# Designing a minibinder against RuvC

The binder covers a mostly helical surface of RuvC, the bacterial crossover junction endodeoxyribonuclease. Nonpolar side chains and exposed backbone lie among lysines and an arginine, with a short strand and loop alongside. All structures here are computed, and each effect comes from comparing predicted interfaces rather than from measurement.

Target sequence: MRVLGIDPGSRTTGYGIVEISQGKVHHVDNGGISPSPSLPFAERLKQIYRGLQKLIEDHRPDAVAIENIFVAKNVKSSLILGHARGTAMLAASIAGVEVTEYSPREVKQAVVGTGNATKDQIQRMVKVMLSLPEVAFEDASDALAVAICHCNAESYNSKLKSALKKGTVKR

Starting binder, 77 residues: DDDDTTEHGQDMRFAARFFVARGQEFLDSPDQDVDSPAFRRLAMLATTFRDSGFFERRGPLAAAARRILRRLLRVAQ

The predicted pose of the binder on its target:
């Protein structure tokens, strides 16, 4: 199963792609879509859409996972995040890929095992779980965490005993 | 090979502390539900440790992680 995780942001929309088979999660790709702030808002949304469309075309994910937006200290920032999130959902929907939403607490719980994990703990755990050479950029790390969260919620057909048999499981 | 002094070894020990703590919490839970997200998270970490060779390392943290793994495998049987 290949999962595209999306972390919508006001300036950068983070993305992370992972693949899970037999209980093992692998890194495929990660990055961010950062439209120029000098562009009109609608043009920035178009760039987010086109970037995600290309990722879906190139990687052919089986699922898209998106982090929910719960906290809004000001209305304008919340609306910008909502538009970026809606654009991402639209890109996945048009491509015929199922979208699942996760709260920040759900993502923290899935990756670290506690709903109050720090951002640093999440980033380091993502690095370990995906065998990354270094911690990915914040937005990319967050998107990878969302993708791992989906793998944790939807992981099937893998048995711990058969995946972890001593001397019989290859690396 | 990789131990407390390397970045890789420090990262593995970081994750292992969570594996041991969350594994003990799961094992102490009344349900021990192997179809739960809590169990799947432990399984994902266990595959990472197997692939990195962490379970074969010496020291008290690796030993604790191996004990957690054995108990998890028994529950999953």
């Amino acid at each position: 199963m290949r999962v595209l995780g999306i972390d919508p942001g006001s300036r950068t929309t983070g993305y992370g792609i992972v693949e899970i088979s037999q209980g093992k999660v692998h890194h495929v790709d990660n990055g961010g879509i950062s439209p120029s702030p000098s562009l009109p808002f609608a043009e920035r949304l178009k760039q987010i859409y086109r970037g995600l469309q290309k990722l879906i075309e190139d990687h052919r994910p089986d699922a898209v996972a998106i982090e929910n937006i719960f906290v809004a200290k000001n209305v304008k920032s919340s609306l910008i995040l909502g538009h970026a999130r809606g654009t991402a959902m639209l890109a996945a929907s048009i491509a015929g890929v199922e979208v699942t939403e996760y709260s920040p607490r759900e993502v923290k719980q899935a990756v670290v095992g506690t709903g109050n994990a720090t951002k640093d703990q999440i980033q380091r755990m993502v690095k370990v779980m995906l065998s990354l050479p270094e911690v990915a950029f914040e937005d990319a790390s967050d998107a990878l965490a969302v993708a791992i969260c989906h793998c944790n919620a939807e992981s099937y057909n893998s048995k711990l005993k058969s995946a972890l048999k001593k001397g019989t499981v290859k690396r | 090979d990789d131990d407390d002094t390397t970045e890789h070894g420090q990262d593995m020990r970081f994750a292992a502390r969570f594996f041991v703590a969350r594994g003990q919490e799961f094992l102490d839970s009344p349900d021990q539900d192997v179809d739960s997200p809590a169990f799947r998270r432990l399984a994902m970490l266990a595959t990472t440790f197997r692939d990195s060779g962490f379970f074969e390392r010496r020291g008290p943290l690796a030993a604790a992680a191996r004990r957690i793994l054995r108990r998890l495998l028994r529950v999953a049987q």

The binder's first helix lies along the target from Gln121 to Val128. Its second helix runs past target Gly113, Met129 and Asn152 toward Lys24, and its third meets target Leu160 and Leu164. Every substitution is in the binder and is made on the baseline, the best design so far.

Mutant 1. The binder with A15V+T47Q is predicted to be a weaker hit than the baseline. Val15 keeps alanine's contacts with target Met125 and Val128, but Gln47 loses threonine's hydrogen bond to the backbone of target Gly23. The pose shifts, so either extra bulk at 15 or the missing bond could be responsible.

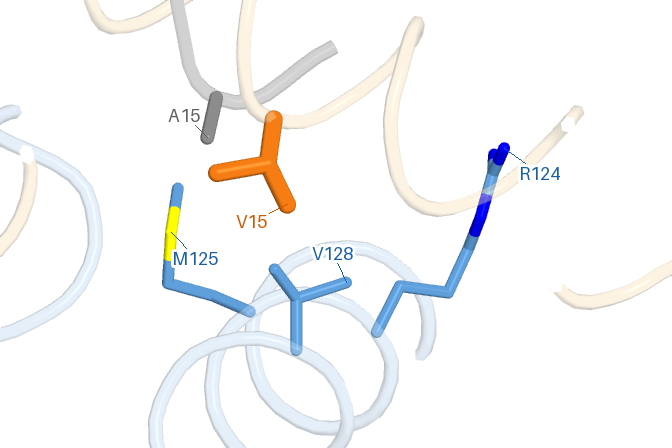
A15V near target Arg124, Met125 and Val128, with the old side chain gray, the new one orange and the target's residues blue. These views use one predicted model apiece and draw its polar contacts as dashes; the text follows the consensus of the predictions, so the two can differ.

Mutant 2. With A43I+M44I, the binder is predicted to bind less tightly. Position 43 loses its contact with target Leu160. Ile44 keeps target Met129 and picks up Val25, but gives up Cys151 and Asn152. Isoleucine branches close to the backbone and may lack the reach of a flexible methionine.

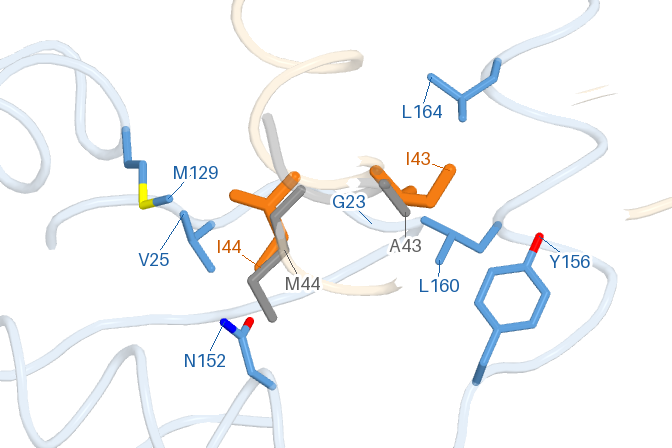
M44I and A43I near target Val25, Met129, Asn152 and Leu160.

Mutant 3. The R22Y+R41L variant's predicted affinity decreases. Tyr22 stays against target Gly113 and adds a hydrogen bond to Gln109. Leu41 trades arginine's bond to the backbone of target Gln109 for nonpolar contact with Ala110, Val111, Val112 and Met129. These exchanges look reasonable, and the contacts do not clearly explain the decline.

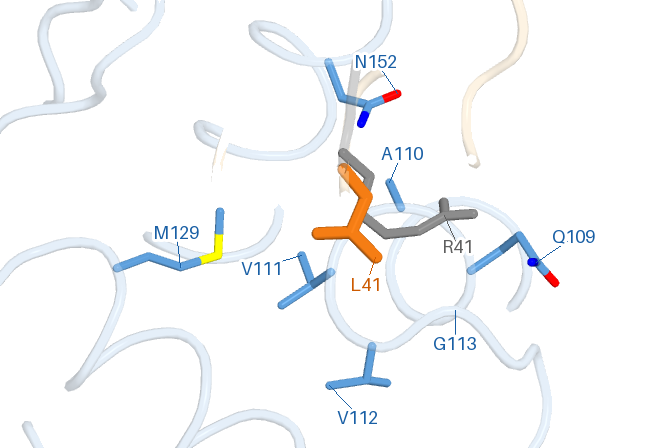
R41L near target Gln109, Val111, Val112 and Met129.

Mutant 4. With A15Y+R50M on the binder, predicted affinity falls far below the baseline. No reliable arrangement of the complex emerges, so only the old contacts can guide us. Tyrosine may be too large for alanine's place against target Met125 and Val128, while methionine's side chain cannot replace arginine's hydrogen bond to the backbone of target Ala163.

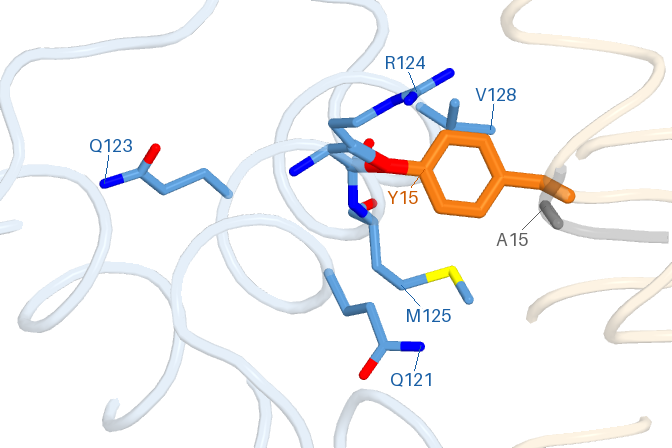
A15Y near target Arg124, Met125 and Val128.

Mutant 5. What D51E+L73K does, basically, is leave predicted binding as it was. Glu51 preserves the salt bridge to target Lys24, which apparently accepts either length of acid. Lys73 loses leucine's contacts with target Leu160 and Lys161 and only grazes Leu164 and Lys165, at little apparent cost. The baseline stays.

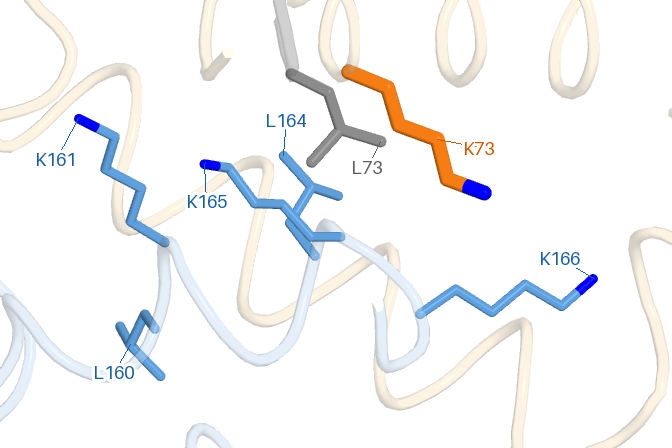
L73K near target Leu160, Lys161, Leu164 and Lys165.

Mutant 6. The binder with F14L+R40D is predicted to be a far weaker hit, and its placement is uncertain. Phe14 spans target Gln121, Arg124 and Met125 in the baseline, and leucine offers less surface. Aspartate is probably too short to reproduce arginine's hydrogen bond to the backbone of target Asn152. Either loss could matter.

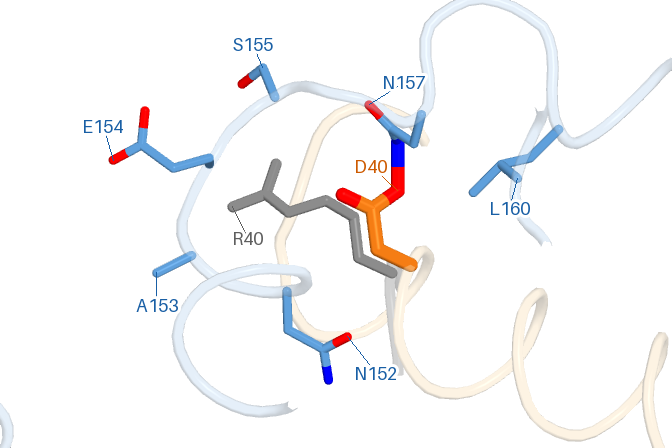
R40D near target Asn152, Ser155 and Leu160.

Mutant 7. With Q10D+T47I, the binder is predicted to bind more tightly. Where Gln10 only brushes target Arg124, Asp10 makes a hydrogen bond to it involving backbone. Ile47 exchanges threonine's hydrogen bond for close contact with target Gly23 and Lys24, whose long side chain offers nonpolar surface. That bond therefore seems replaceable, although the gain could come from either substitution. Both enter the baseline.

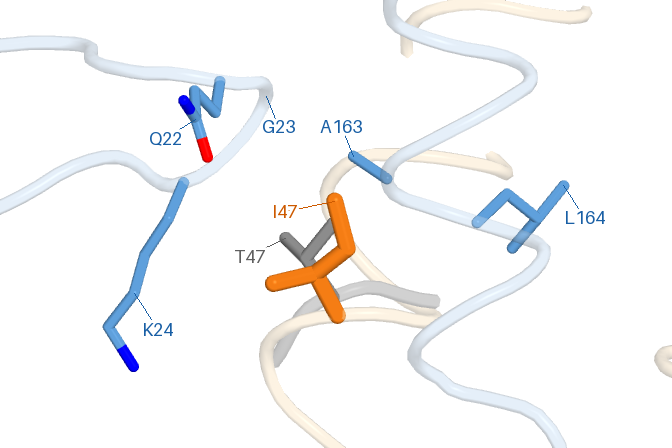
T47I near target Gly23, Lys24, Ala163 and Leu164.

Mutant 8. The A15W+M44L variant's predicted affinity drops sharply, with no dependable model of the complex. Tryptophan again puts a large ring in alanine's place beside target Met125 and Val128. Leucine introduces a branch where Met44 now fits among target Val25, Met129 and Asn152. Crowding is plausible at both sites.

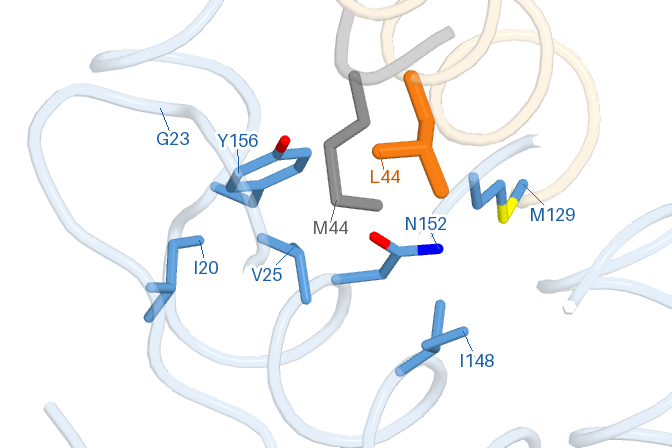
M44L near target Val25, Met129 and Asn152.

Mutant 9. With R40Q+D51S on the binder, predicted affinity decreases relative to the baseline. Gln40 keeps target Leu160 and bonds to Asn157, but loses arginine's hydrogen bonds to the backbone of Asn152 and Ala153. Ser51 still touches target Lys24 but, being neutral, cannot form a salt bridge. Both changes remove polar interactions, so either may account for the loss.

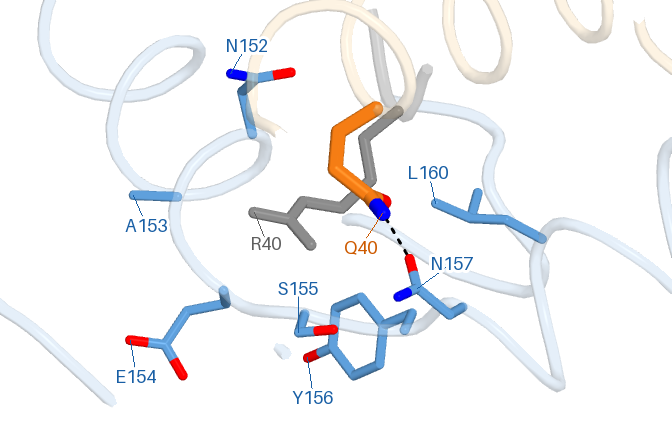
R40Q near target Asn152, Ala153, Asn157 and Leu160.

Mutant 10. What F14Y+M44L does is greatly reduce predicted binding, leaving the pose unresolved. Tyrosine adds a hydroxyl to the ring lying against target Gln121, Arg124 and Met125, and burying that group could be costly. M44L also appears in mutant 8, which makes it a suspect, but it is never tested alone.

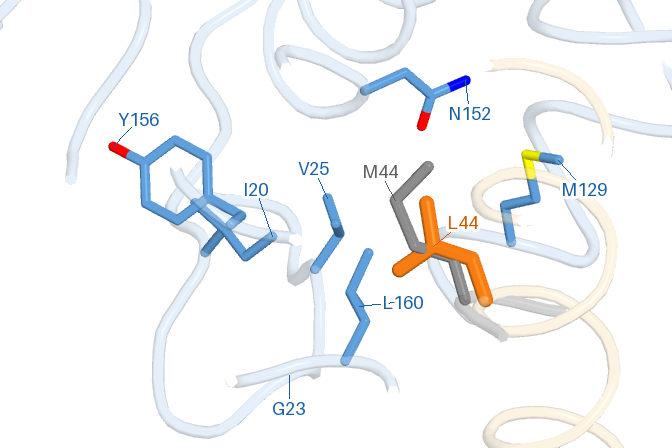
M44L near target Ile20, Val25, Met129 and Asn152.

Mutant 11. The binder with D11P+R41H is predicted to be a stronger hit. Pro11 stays against target Lys127 while giving up aspartate's salt bridges to Arg124 and Lys127, so these seem dispensable. His41 replaces arginine's bonds to target Gln109 and Asn152 with hydrogen bonds to the backbone of Ala110 and Val112, and rests against Val112 and Gly113. A compact ring may suit this spot, though neither change is isolated. Both are carried forward, even with Asp10's bond to target Arg124 gone.

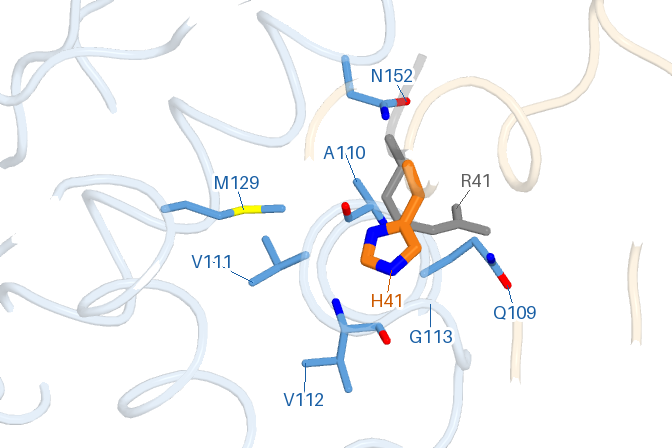
R41H near target Ala110, Val112 and Gly113.

Mutant 12. With R22L+A76S, the binder is predicted to bind about as tightly. Leu22 touches target Gly113 as arginine does, suggesting that the charge is unnecessary. Ser76 retains alanine's contact and backbone hydrogen bond with target Lys161. The baseline is unchanged.

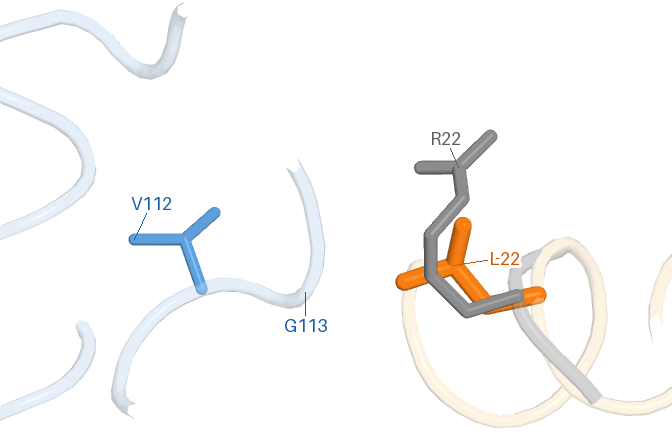
R22L near target Val112 and Gly113.

Mutant 13. The P11L+H41F variant's predicted affinity increases. Leu11 touches target Arg124 as well as Lys127, probably along their hydrocarbon stems, and leucine generally suits a helix better than proline. Phe41 gives up histidine's hydrogen bonds but extends its contacts to target Val111 and Met129 while keeping Val112 and Gly113. Broader nonpolar contact at both sites may explain the gain, and the pair joins the baseline.

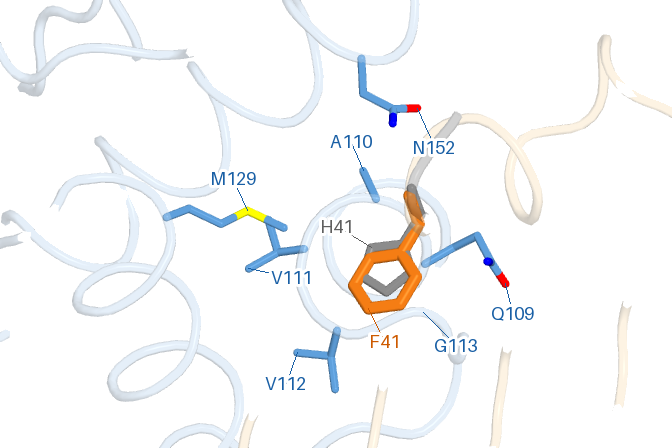
H41F near target Val111, Val112, Gly113 and Met129.

Mutant 14. With D35K+R50N on the binder, predicted affinity roughly matches the baseline. Lys35 loses aspartate's hydrogen bond to target Asn157. Asn50 swaps arginine's bond to the backbone of target Ala163 for one to Thr168, and also touches Leu164. The changes may be individually small or may offset each other, and neither is kept.

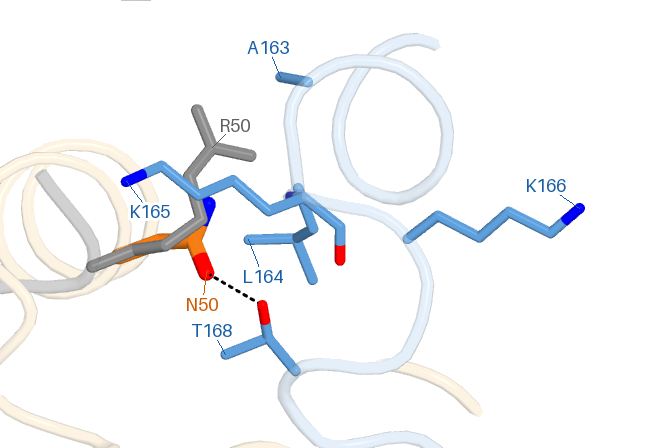
R50N near target Ala163, Leu164 and Thr168.

Mutant 15. What P37Q+F41Y does is leave predicted binding about where it was. Gln37 keeps proline's contact with target Gln109 and adds a hydrogen bond to Asn152. Tyr41 stays against target Val111, Val112 and Gly113 and bonds to the Val112 backbone, but loses Met129. The extra hydrogen bonds bring no net gain, so the baseline stands.

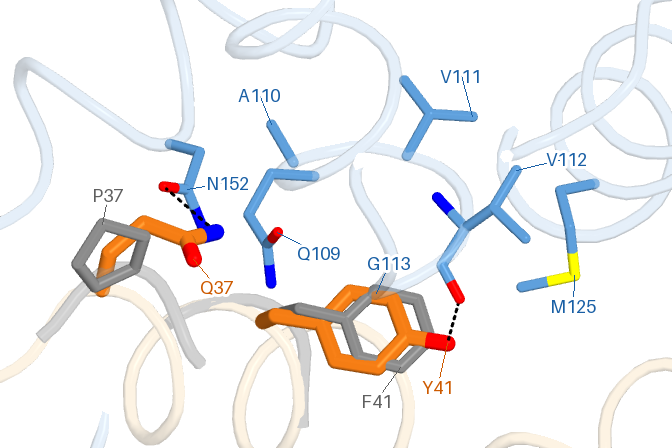
F41Y and P37Q near target Gln109, Val111, Val112 and Asn152.

Mutant 16. The binder with I47H+E56L is predicted to be a comparable hit. His47 keeps target Gly23 and Ala163 and loses Lys24 and Leu164, perhaps compensating with a hydrogen bond to the Gln22 backbone. Leu56 gives up glutamate's salt bridge to target Lys170 with no evident penalty. Neither substitution is retained.

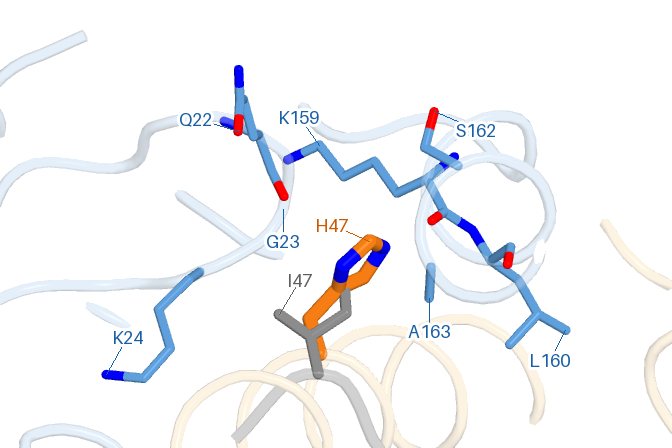
I47H near target Gln22, Gly23, Lys24 and Ala163.

Mutant 17. With A43E+R50H, the binder is predicted to bind about as tightly as the baseline, which is kept. Glu43 still touches target Leu160 and adds a hydrogen bond to its backbone. His50 trades arginine's interactions with target Ala163 and Thr168 for contact with Leu164. As in mutant 14, Arg50 seems replaceable, which hints that A15Y is the larger problem in mutant 4.

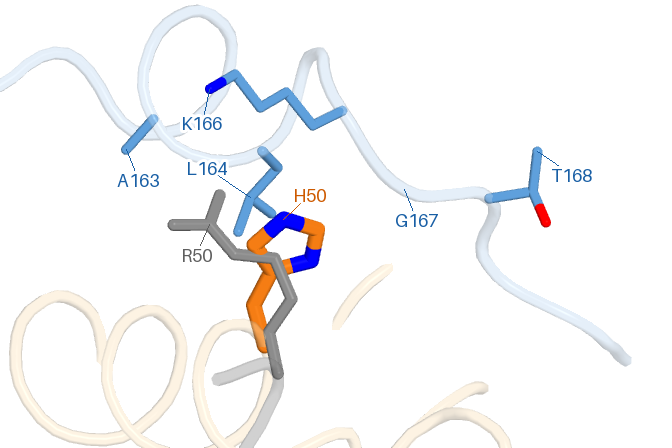
R50H near target Ala163, Leu164 and Thr168.

The best design is mutant 13, which differs from the start by Q10D+D11L+R41F+T47I. It is predicted to bind far better than the starting binder, with a confidently modelled interface.

Final sequence: DDDDTTEHGDLMRFAARFFVARGQEFLDSPDQDVDSPAFRFLAMLAITFRDSGFFERRGPLAAAARRILRRLLRVAQ

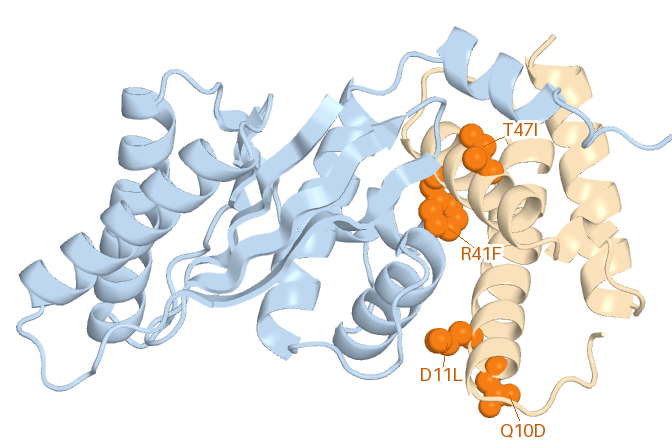
The whole final complex, with the target pale blue, the binder pale orange and side chains that differ from the start as orange spheres.

What does this target want from a binder? Because substitutions come in pairs, preferences at single positions remain inferences. The predictions favor a largely nonpolar center, with a ring at binder position 41 against target Val111, Val112, Gly113 and Met129. Phenylalanine serves there, and tyrosine appears comparable. They also favor leucine at 11 along target Arg124 and Lys127, and isoleucine at 47, or possibly histidine, beside target Gly23.

Around these, the predictions favor keeping the binder's Phe14 and small Ala15 against the target helix bearing Met125, unbranched Met44 near target Val25 and Asn152, and long Arg40 reaching Asn152. An acid at 51 beside target Lys24 is a cautious choice, although the final model shows contact there without the salt bridge. Binder positions 22, 35, 37, 50, 56, 73 and 76 each accept at least one alternative with little predicted change.

The changes to avoid are those that accompany predicted losses: added bulk at 15, branching at 44, shorter side chains at 40, and leucine or tyrosine at 14. Overall, the predictions favor a close nonpolar fit on this surface more than additional hydrogen bonds or salt bridges.